# Fitting a nanobody to the surface of BolA

Our target was the transcriptional regulator BolA from Hyphomicrobiales, and our binder was a nanobody. Every structure and binding effect described here was inferred by computation, not observed in an experiment.

The target sequence: MAMSAHEIETLICESIPNTTVIIRDLAGDGEHYAAEVISESFRGKSRIQQHKMVYDALKGNMGNVLHALALQTSIPK

The starting nanobody: QVQLVESGGGVVQPGRSLRLSCAASGSTFVIFGVGWYRQAPGKQRELVASIDSIDDTINYADSVKGRFTISRDNSKNTMYLQMNSLKPEDTAVYYCYAVVLTPISSGIFLMRKYWGQGTQVTVSS

Co-folded model of the target and the binder:
């Protein structure tokens, strides 16, 4: 089963406030994406913690529908 | 780059116990979550137990609560599923999984779920 880029963006934005998501379906299959997630909520957190926040935002879809996410996290400005 | 190797499956009588192991190997990685799924013939794969590797939150499917215990040994990169009081309905192929974060370039990391090949557990008289 596939998951759209919009669904992924919505989940991330609902869970992490003030977030911008730039996302692309790498294979056109709805299972392999590349995303840049930009949020002030990442300030003061380690890179691992930032990625964990995105993982948690996906509400268990990582590994069920979404097989892979190439992810870059950053802070605005 | 990450490999998961399961062991410990077999054929046992109802009421007996088995302990499954899942060893992770590969290059540098961070594990976000680990756990076990199972799939019986003709049924969908179902989550059995999981550990969030950052905060150690553990979850179990209702059908196994009180009988199965998931644990891990970080020094060996291995997780375990202790299955007590086994019932015929526990018969399935058990798959370990890990959600892993690996670097792929400067500032970019791959978050991906890896699966083992599965180990058969059969509970039969």
């Amino acid at each position: 089963m596939a998951m759209s880029a919009h669904e992924i963006e919505t989940l991330i934005c609902e869970s992490i406030p003030n977030t911008t998501v730039i996302i692309r379906d790498l294979a056109g299959d709805g299972e392999h994406y590349a995303a840049e997630v930009i949020s002030e909520s990442f300030r003061g957190k380690s890179r691992i913690q930032q990625h964990k926040m995105v993982y948690d935002a996906l509400k268990g879809n990582m590994g069920n529908v979404l097989h892979a996410l190439a992810l870059q996290t950053s802070i605005p400005k | 780059q990450v490999q998961l190797v399961e062991s410990g499956g077999g054929v046992v009588q109802p009421g007996r116990s088995l302990r499954l192991s899942c060893a992770a190997s590969g290059s540098t990685f961070v594990i976000f979550g680990v756990g076990w799924y199972r799939q019986a013939p003709g049924k969908q794969r179902e989550l059995v137990a999981s550990i969030d590797s950052i905060d150690d939150t553990i979850n179990y499917a209702d059908s196994v609560k009180g009988r199965f215990t998931i644990s891990r040994d970080n020094s060996k990169n291995t997780m375990y599923l202790q299955m007590n009081s086994l019932k015929p309905e526990d018969t399935a192929v058990y798959y370990c999984y890990a959600v892993v974060l690996t670097p792929i370039s400067s500032g970019i990391f791959l978050m991906r779920k890896y699966w083992g090949q599965g180990t058969q557990v059969t509970v039969s008289s």

Residues were numbered sequentially along each chain, without an antibody numbering scheme.

The site on BolA had three parts: a helical face carrying R47, I48, H51, K52, Y55 and D56, a loop bearing M62, G63, N64 and H67, and a strand running from A68 to Q72. The nanobody's CDR1 and CDR2 met the helical face. Its CDR3 reached all three parts, with the backbones of F109 and M111 hydrogen-bonded to the target's L71 and L69.

Each mutant was built on the best design so far, which we'll call the reference, and compared with it. All substitutions were in the nanobody.

## 1. I54H and V99I

With I54H in CDR2 and V99I in CDR3, the first mutant scored above the starting design. I54 had rested against the target's K52, whereas the polar histidine hydrogen-bonded to the target's D56. At position 99, the slightly longer isoleucine kept its contact with the target's Y55 and also reached M62. The backbone of the binder's S53 gained a hydrogen bond to K52 as well. Either substitution could have helped, and both entered the reference.

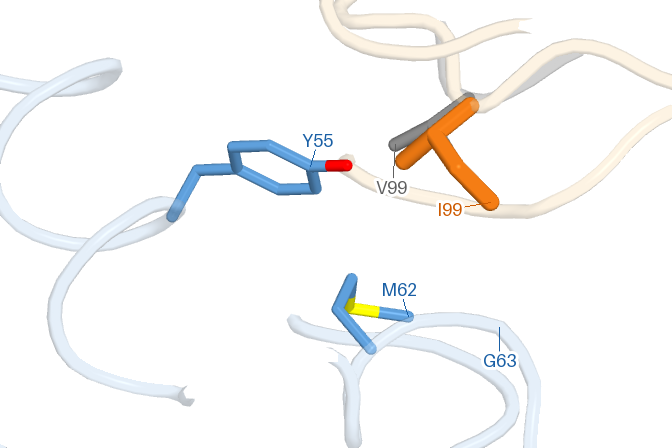
V99I beside the target's Y55, M62 and G63, with the old side chain in gray, the new one in orange and target residues in blue. Each close-up shows one of several predicted models, with close polar atoms joined by dashes; the text goes by what most predictions agree on, which may be fewer bonds.

## 2. F32V and D52L

Combining F32V in CDR1 with D52L in CDR2 was predicted to weaken binding. The binder's F32 had spanned the target's H51, K52 and Y55, and the smaller valine lost H51. Leucine at 52 removed a negative charge near the target's D56, but only grazed that residue and Y55. Any relief from repulsion apparently failed to cover the losses, and the reference stayed.

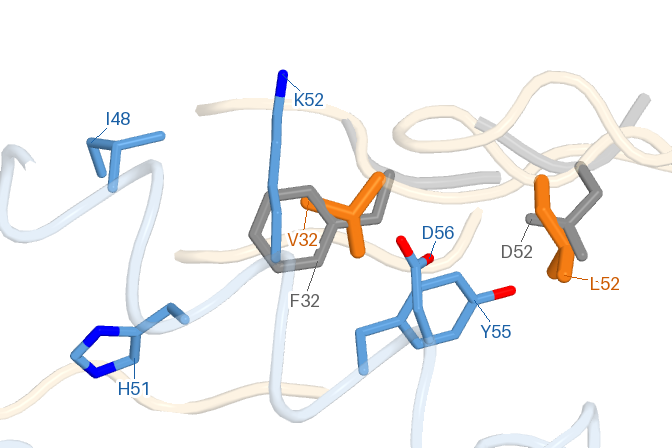
F32V and D52L with the target's H51, K52, Y55 and D56.

## 3. G33W and H54F

G33W in CDR1, together with H54F, left the ranking essentially unchanged. Despite its bulk, tryptophan made no more than the glancing contact that glycine had made with the target's Y55. Phenylalanine gave up the hydrogen bond to D56 and lay against the target's I48 and K52, while the binder's D52 formed a salt bridge with K52. Gains and losses may have balanced, and neither substitution was kept.

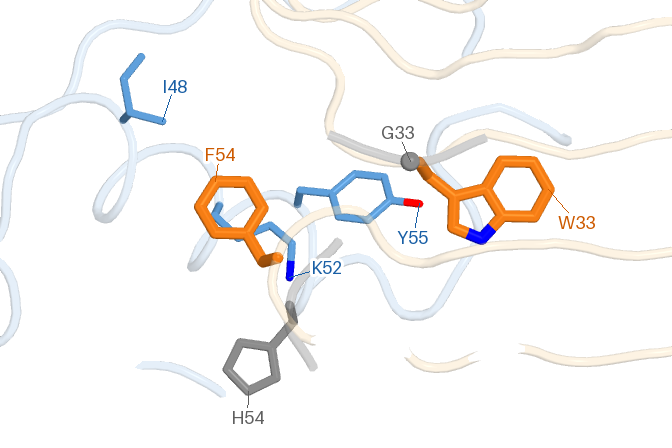
H54F and G33W near the target's I48, K52 and Y55, with the old binder laid onto the new pose.

## 4. G107E and F109D

Next came G107E and F109D in CDR3, and the modelled interaction stayed about as strong. Glutamate hydrogen-bonded to the target's Q72, which glycine had hardly reached. F109 had leaned on the target's R47 and H51; aspartate instead formed a salt bridge with R47 and a hydrogen bond to H51, preserving the backbone bond to L71. These polar contacts perhaps only paid for the lost ring and the cost of shedding water. The reference stood.

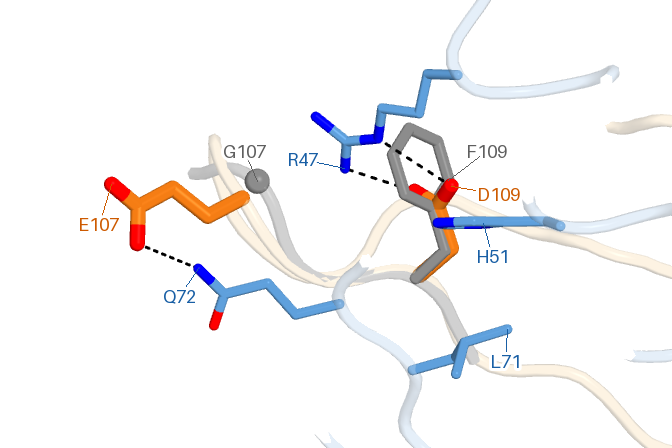
F109D and G107E with the target's R47, H51, L71 and Q72.

## 5. I108L and L110M

The mutant carrying I108L and L110M scored level with the reference. Leucine at 108 added the target's L71 to the existing contact with A70. Methionine at 110 settled along the target's A68, L69 and A70, which the old leucine had only skimmed. This extra coverage of the strand brought no evident benefit and was not carried forward.

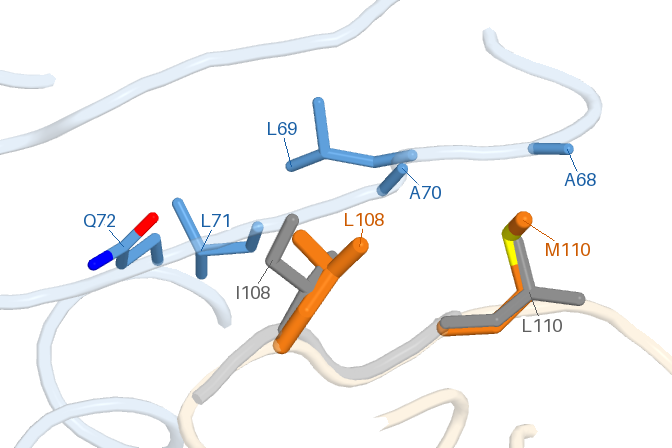
I108L and L110M along the target's strand from A68 to Q72.

## 6. F32T and L101T

F32T, paired with L101T in CDR3, ranked far lower. Of the target's H51, K52 and Y55, threonine at 32 retained only Y55. T101 still touched H51, as leucine had, but the binder's I108 lost its contact with the target's A70. Shrinking two hydrophobic side chains probably left the helical face poorly covered, and we kept the reference.

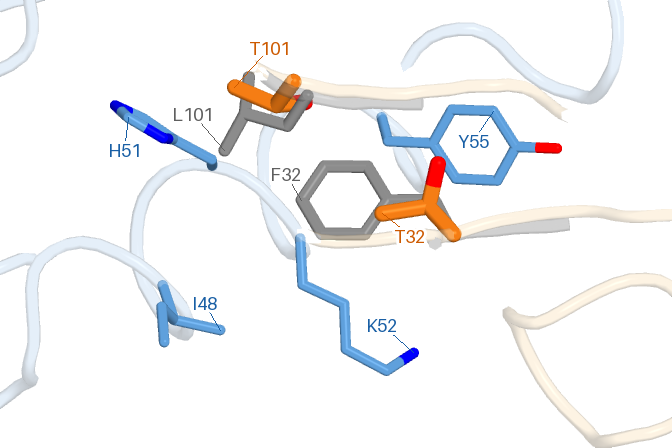
F32T and L101T facing the target's H51, K52 and Y55.

## 7. H54Y and M111Y

With H54Y and M111Y, the nanobody was expected to be a much weaker binder. Y54 moved from the target's D56 to I48 and K52. M111 had nestled against the target's Y55 and M62, but tyrosine left both, hydrogen-bonding to H51 and touching L71, although the backbone bond to L69 survived. The binder's V30 and F32 also lost the target's I48 and H51, respectively. A rigid ring may have fitted poorly where flexible methionine had sat. The mutant was set aside.

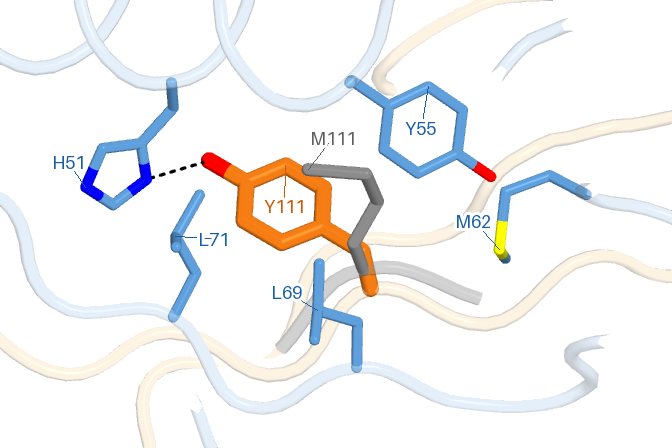
M111Y among the target's H51, Y55, M62, L69 and L71.

## 8. I108W and L110V

I108W and L110V made no appreciable difference to predicted binding. Where isoleucine had touched the target's A70, tryptophan spread over A34, A35, E36, A70, L71 and Q72. V110 also met A70, while the binder's R112 lost the target's A68. So a broader footprint did not by itself raise the ranking, and the reference remained.

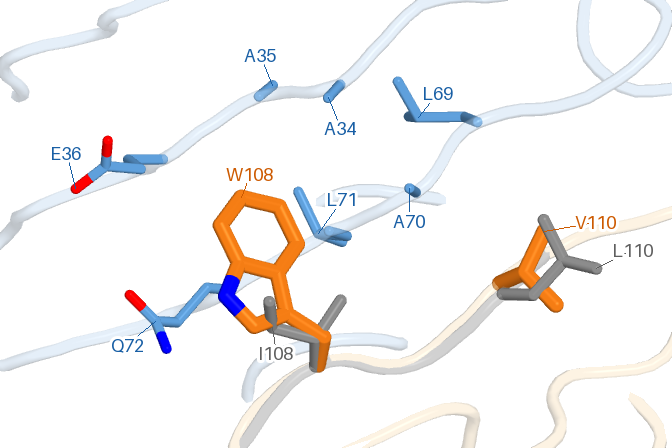
I108W and L110V near the target's A34 to E36 and L69 to Q72.

## 9. F32Y and L110Y

Introducing F32Y and L110Y gave a mutant that scored far below the reference. The model could not place it reliably on the target, so we couldn't tell what became of the old contacts, at the helix for F32 or at the strand for L110. The contacts therefore offered no explanation, and both substitutions were dropped.

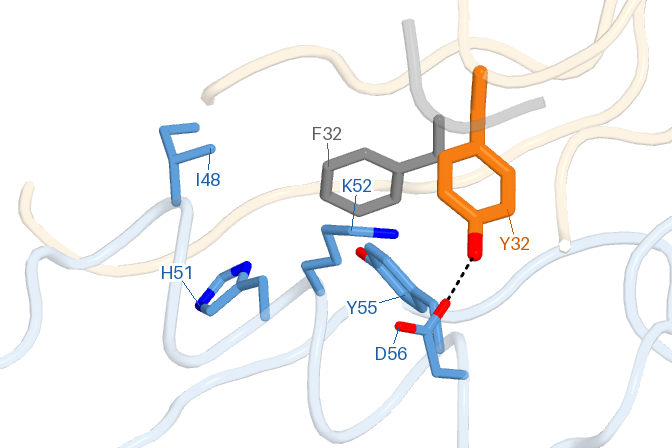
F32Y with the target's I48, H51, K52, Y55 and D56.

## 10. F32Y and L101Y

F32Y returned alongside L101Y, and the modelled interaction got much weaker. Y32 touched the target's K52 and Y55 but missed H51. Y101 kept leucine's contact with H51 and added a hydrogen bond, yet the binder's V30 came away from the target's I48 and S53 lost its backbone bond to K52. The two larger side chains may have shifted the loops on the helix. The reference was retained.

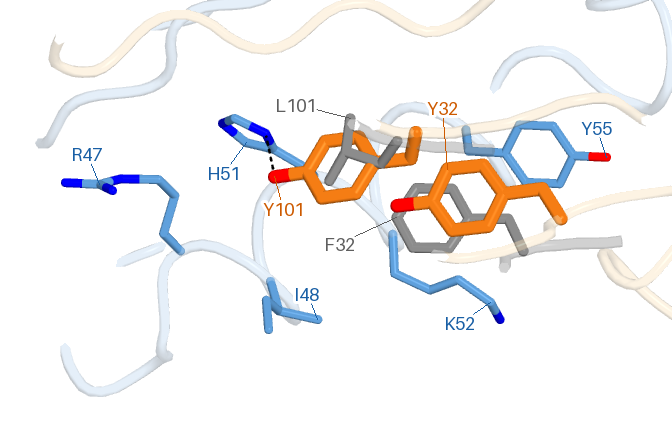
F32Y and L101Y with the target's I48, H51, K52 and Y55.

## 11. F109L and L110G

The pair F109L and L110G was predicted to weaken binding greatly. No trustworthy bound structure emerged, so any reason was conjecture. F109 had covered the target's R47 and H51, and position 110 lay between the binder residues whose backbones bonded to the target's strand. A flexible glycine there might have loosened that pairing. Neither substitution was adopted.

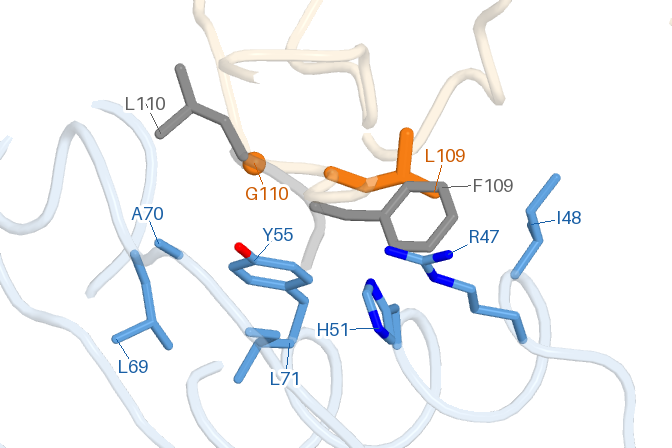
F109L and L110G beside the target's R47, H51, L69, A70 and L71.

## 12. F32L and L110F

F32L with L110F ranked lower than the reference. F110 lay more fully along the target's A68, L69 and A70 than leucine had, but L32 held only K52 and Y55, losing H51. Every replacement for F32 with a usable structure had now lost that histidine. This suggested a special fit for phenylalanine, though it was never changed alone. The reference again stayed.

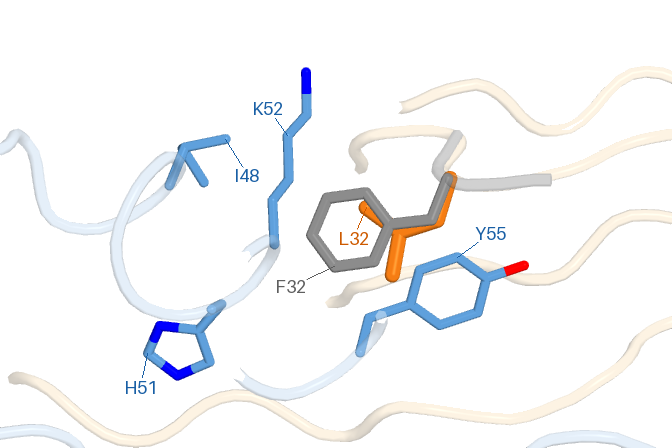
F32L against the target's I48, H51, K52 and Y55.

## 13. F109M and R112K

After F109M and R112K, the nanobody was expected to bind about as well as before. Methionine exchanged the target's R47 for I48, keeping H51 and the backbone bond to L71. Lysine gave up arginine's contact with the target's A68 and only brushed M62 and H67. Both positions seemed to allow some variety, but the reference did not change.

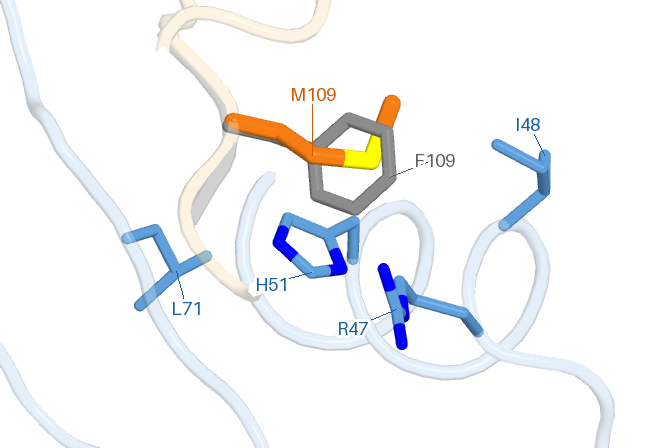
F109M with the target's R47, I48, H51 and L71.

## 14. S53W and H54Y

S53W and H54Y, neighbors in CDR2, were predicted to strengthen binding. W53 lost serine's backbone bond to the target's K52 and found no stable partner on the target. Y54 left D56 to lie against K52, and the binder's D52 formed a salt bridge with that lysine. An aromatic ring along the lysine's stem and an acid at its tip made chemical sense, but similar contacts had appeared in mutants 3 and 7 without a gain, so they could not fully explain the result. Both substitutions joined the reference. In hindsight, M111Y looked the likelier cause of the drop in mutant 7.

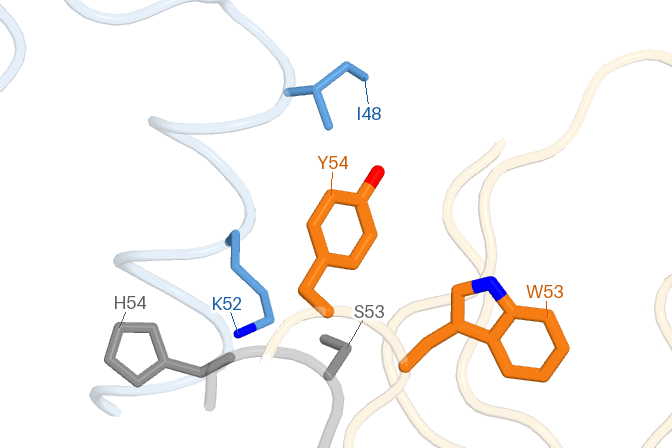
H54Y and S53W near the target's I48 and K52, with the old binder laid onto the new pose.

## 15. V30A and I99F

V30A in CDR1 and I99F in CDR3 scored far below this new reference. Alanine nearly lost the contact that valine had made with the target's I48. F99 kept the target's Y55 and M62 and reached G63, but the binder's Y37 and K113 lost their hydrogen bonds to the target's N64 and G63 backbone, respectively, and R112 left A68. The ring may have crowded the target's loop while alanine left a gap at the helix. Both were discarded.

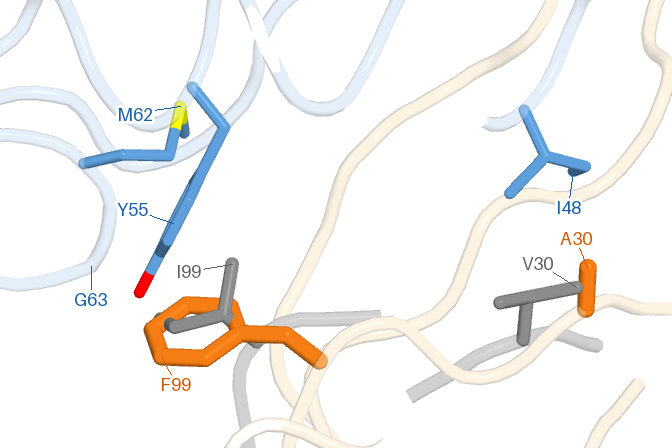
I99F and V30A with the target's I48, Y55, M62 and G63.

## 16. L101E and F109Y

With L101E and F109Y, the mutant ranked far higher. L101 had simply rested on the target's H51; glutamate kept that contact, hydrogen-bonded to H51 and formed a salt bridge with R47. Y109 preserved the ring's contacts with R47 and H51 and the backbone bond to L71, adding a hydrogen bond to R47. Elsewhere, the binder's D55 paired with the target's K52, despite sitting near the like-charged D56, and K113 hydrogen-bonded to the target's N64.

Unlike mutant 4, this one supplied an acid for R47 while keeping a ring at 109, which may explain the difference. Both substitutions were kept, with their separate shares unknown.

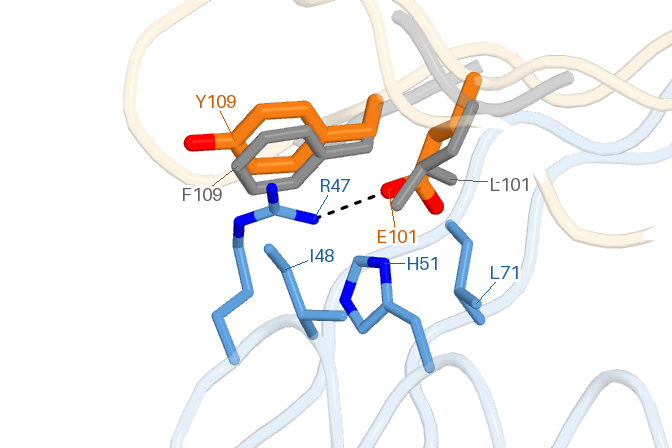
F109Y and L101E with the target's R47, I48, H51 and L71.

## What the predictions favored on BolA

That mutant was the best design overall, carrying S53W, I54Y, V99I, L101E and F109Y. It ranked far above the start, and its interface was predicted with confidence.

The final nanobody: QVQLVESGGGVVQPGRSLRLSCAASGSTFVIFGVGWYRQAPGKQRELVASIDWYDDTINYADSVKGRFTISRDNSKNTMYLQMNSLKPEDTAVYYCYAIVETPISSGIYLMRKYWGQGTQVTVSS

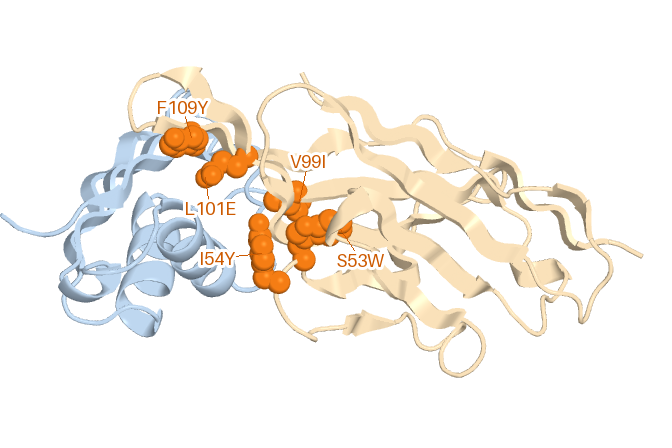
The whole final complex, with the target in pale blue, the binder in pale orange and the side chains that differ from the start as orange spheres.

On the helical face, the predictions favored acids and aromatic rings working together. The target's R47 and H51 were best served by glutamate at binder position 101 with tyrosine at 109. Its K52 was met by aspartates at 52 and 55 and tyrosine at 54, alongside a tryptophan at 53 whose role remained unclear.

They also favored closely fitting hydrophobic side chains: valine at 30 against the target's I48, phenylalanine at 32 across H51, K52 and Y55, and isoleucine at 99 with methionine at 111 against Y55 and M62. The binder's backbone at 109 and 111 paired with the target's strand, while Y37 and K113 held its loop through hydrogen bonds.

The changes to avoid, judging from paired substitutions only, were replacing F32, shrinking V30, placing rings at 99 or 111, and using threonine or tyrosine at 101 or glycine or tyrosine at 110. Extra bulk at 108 and 110 brought no predicted gain, even when it covered more of the target.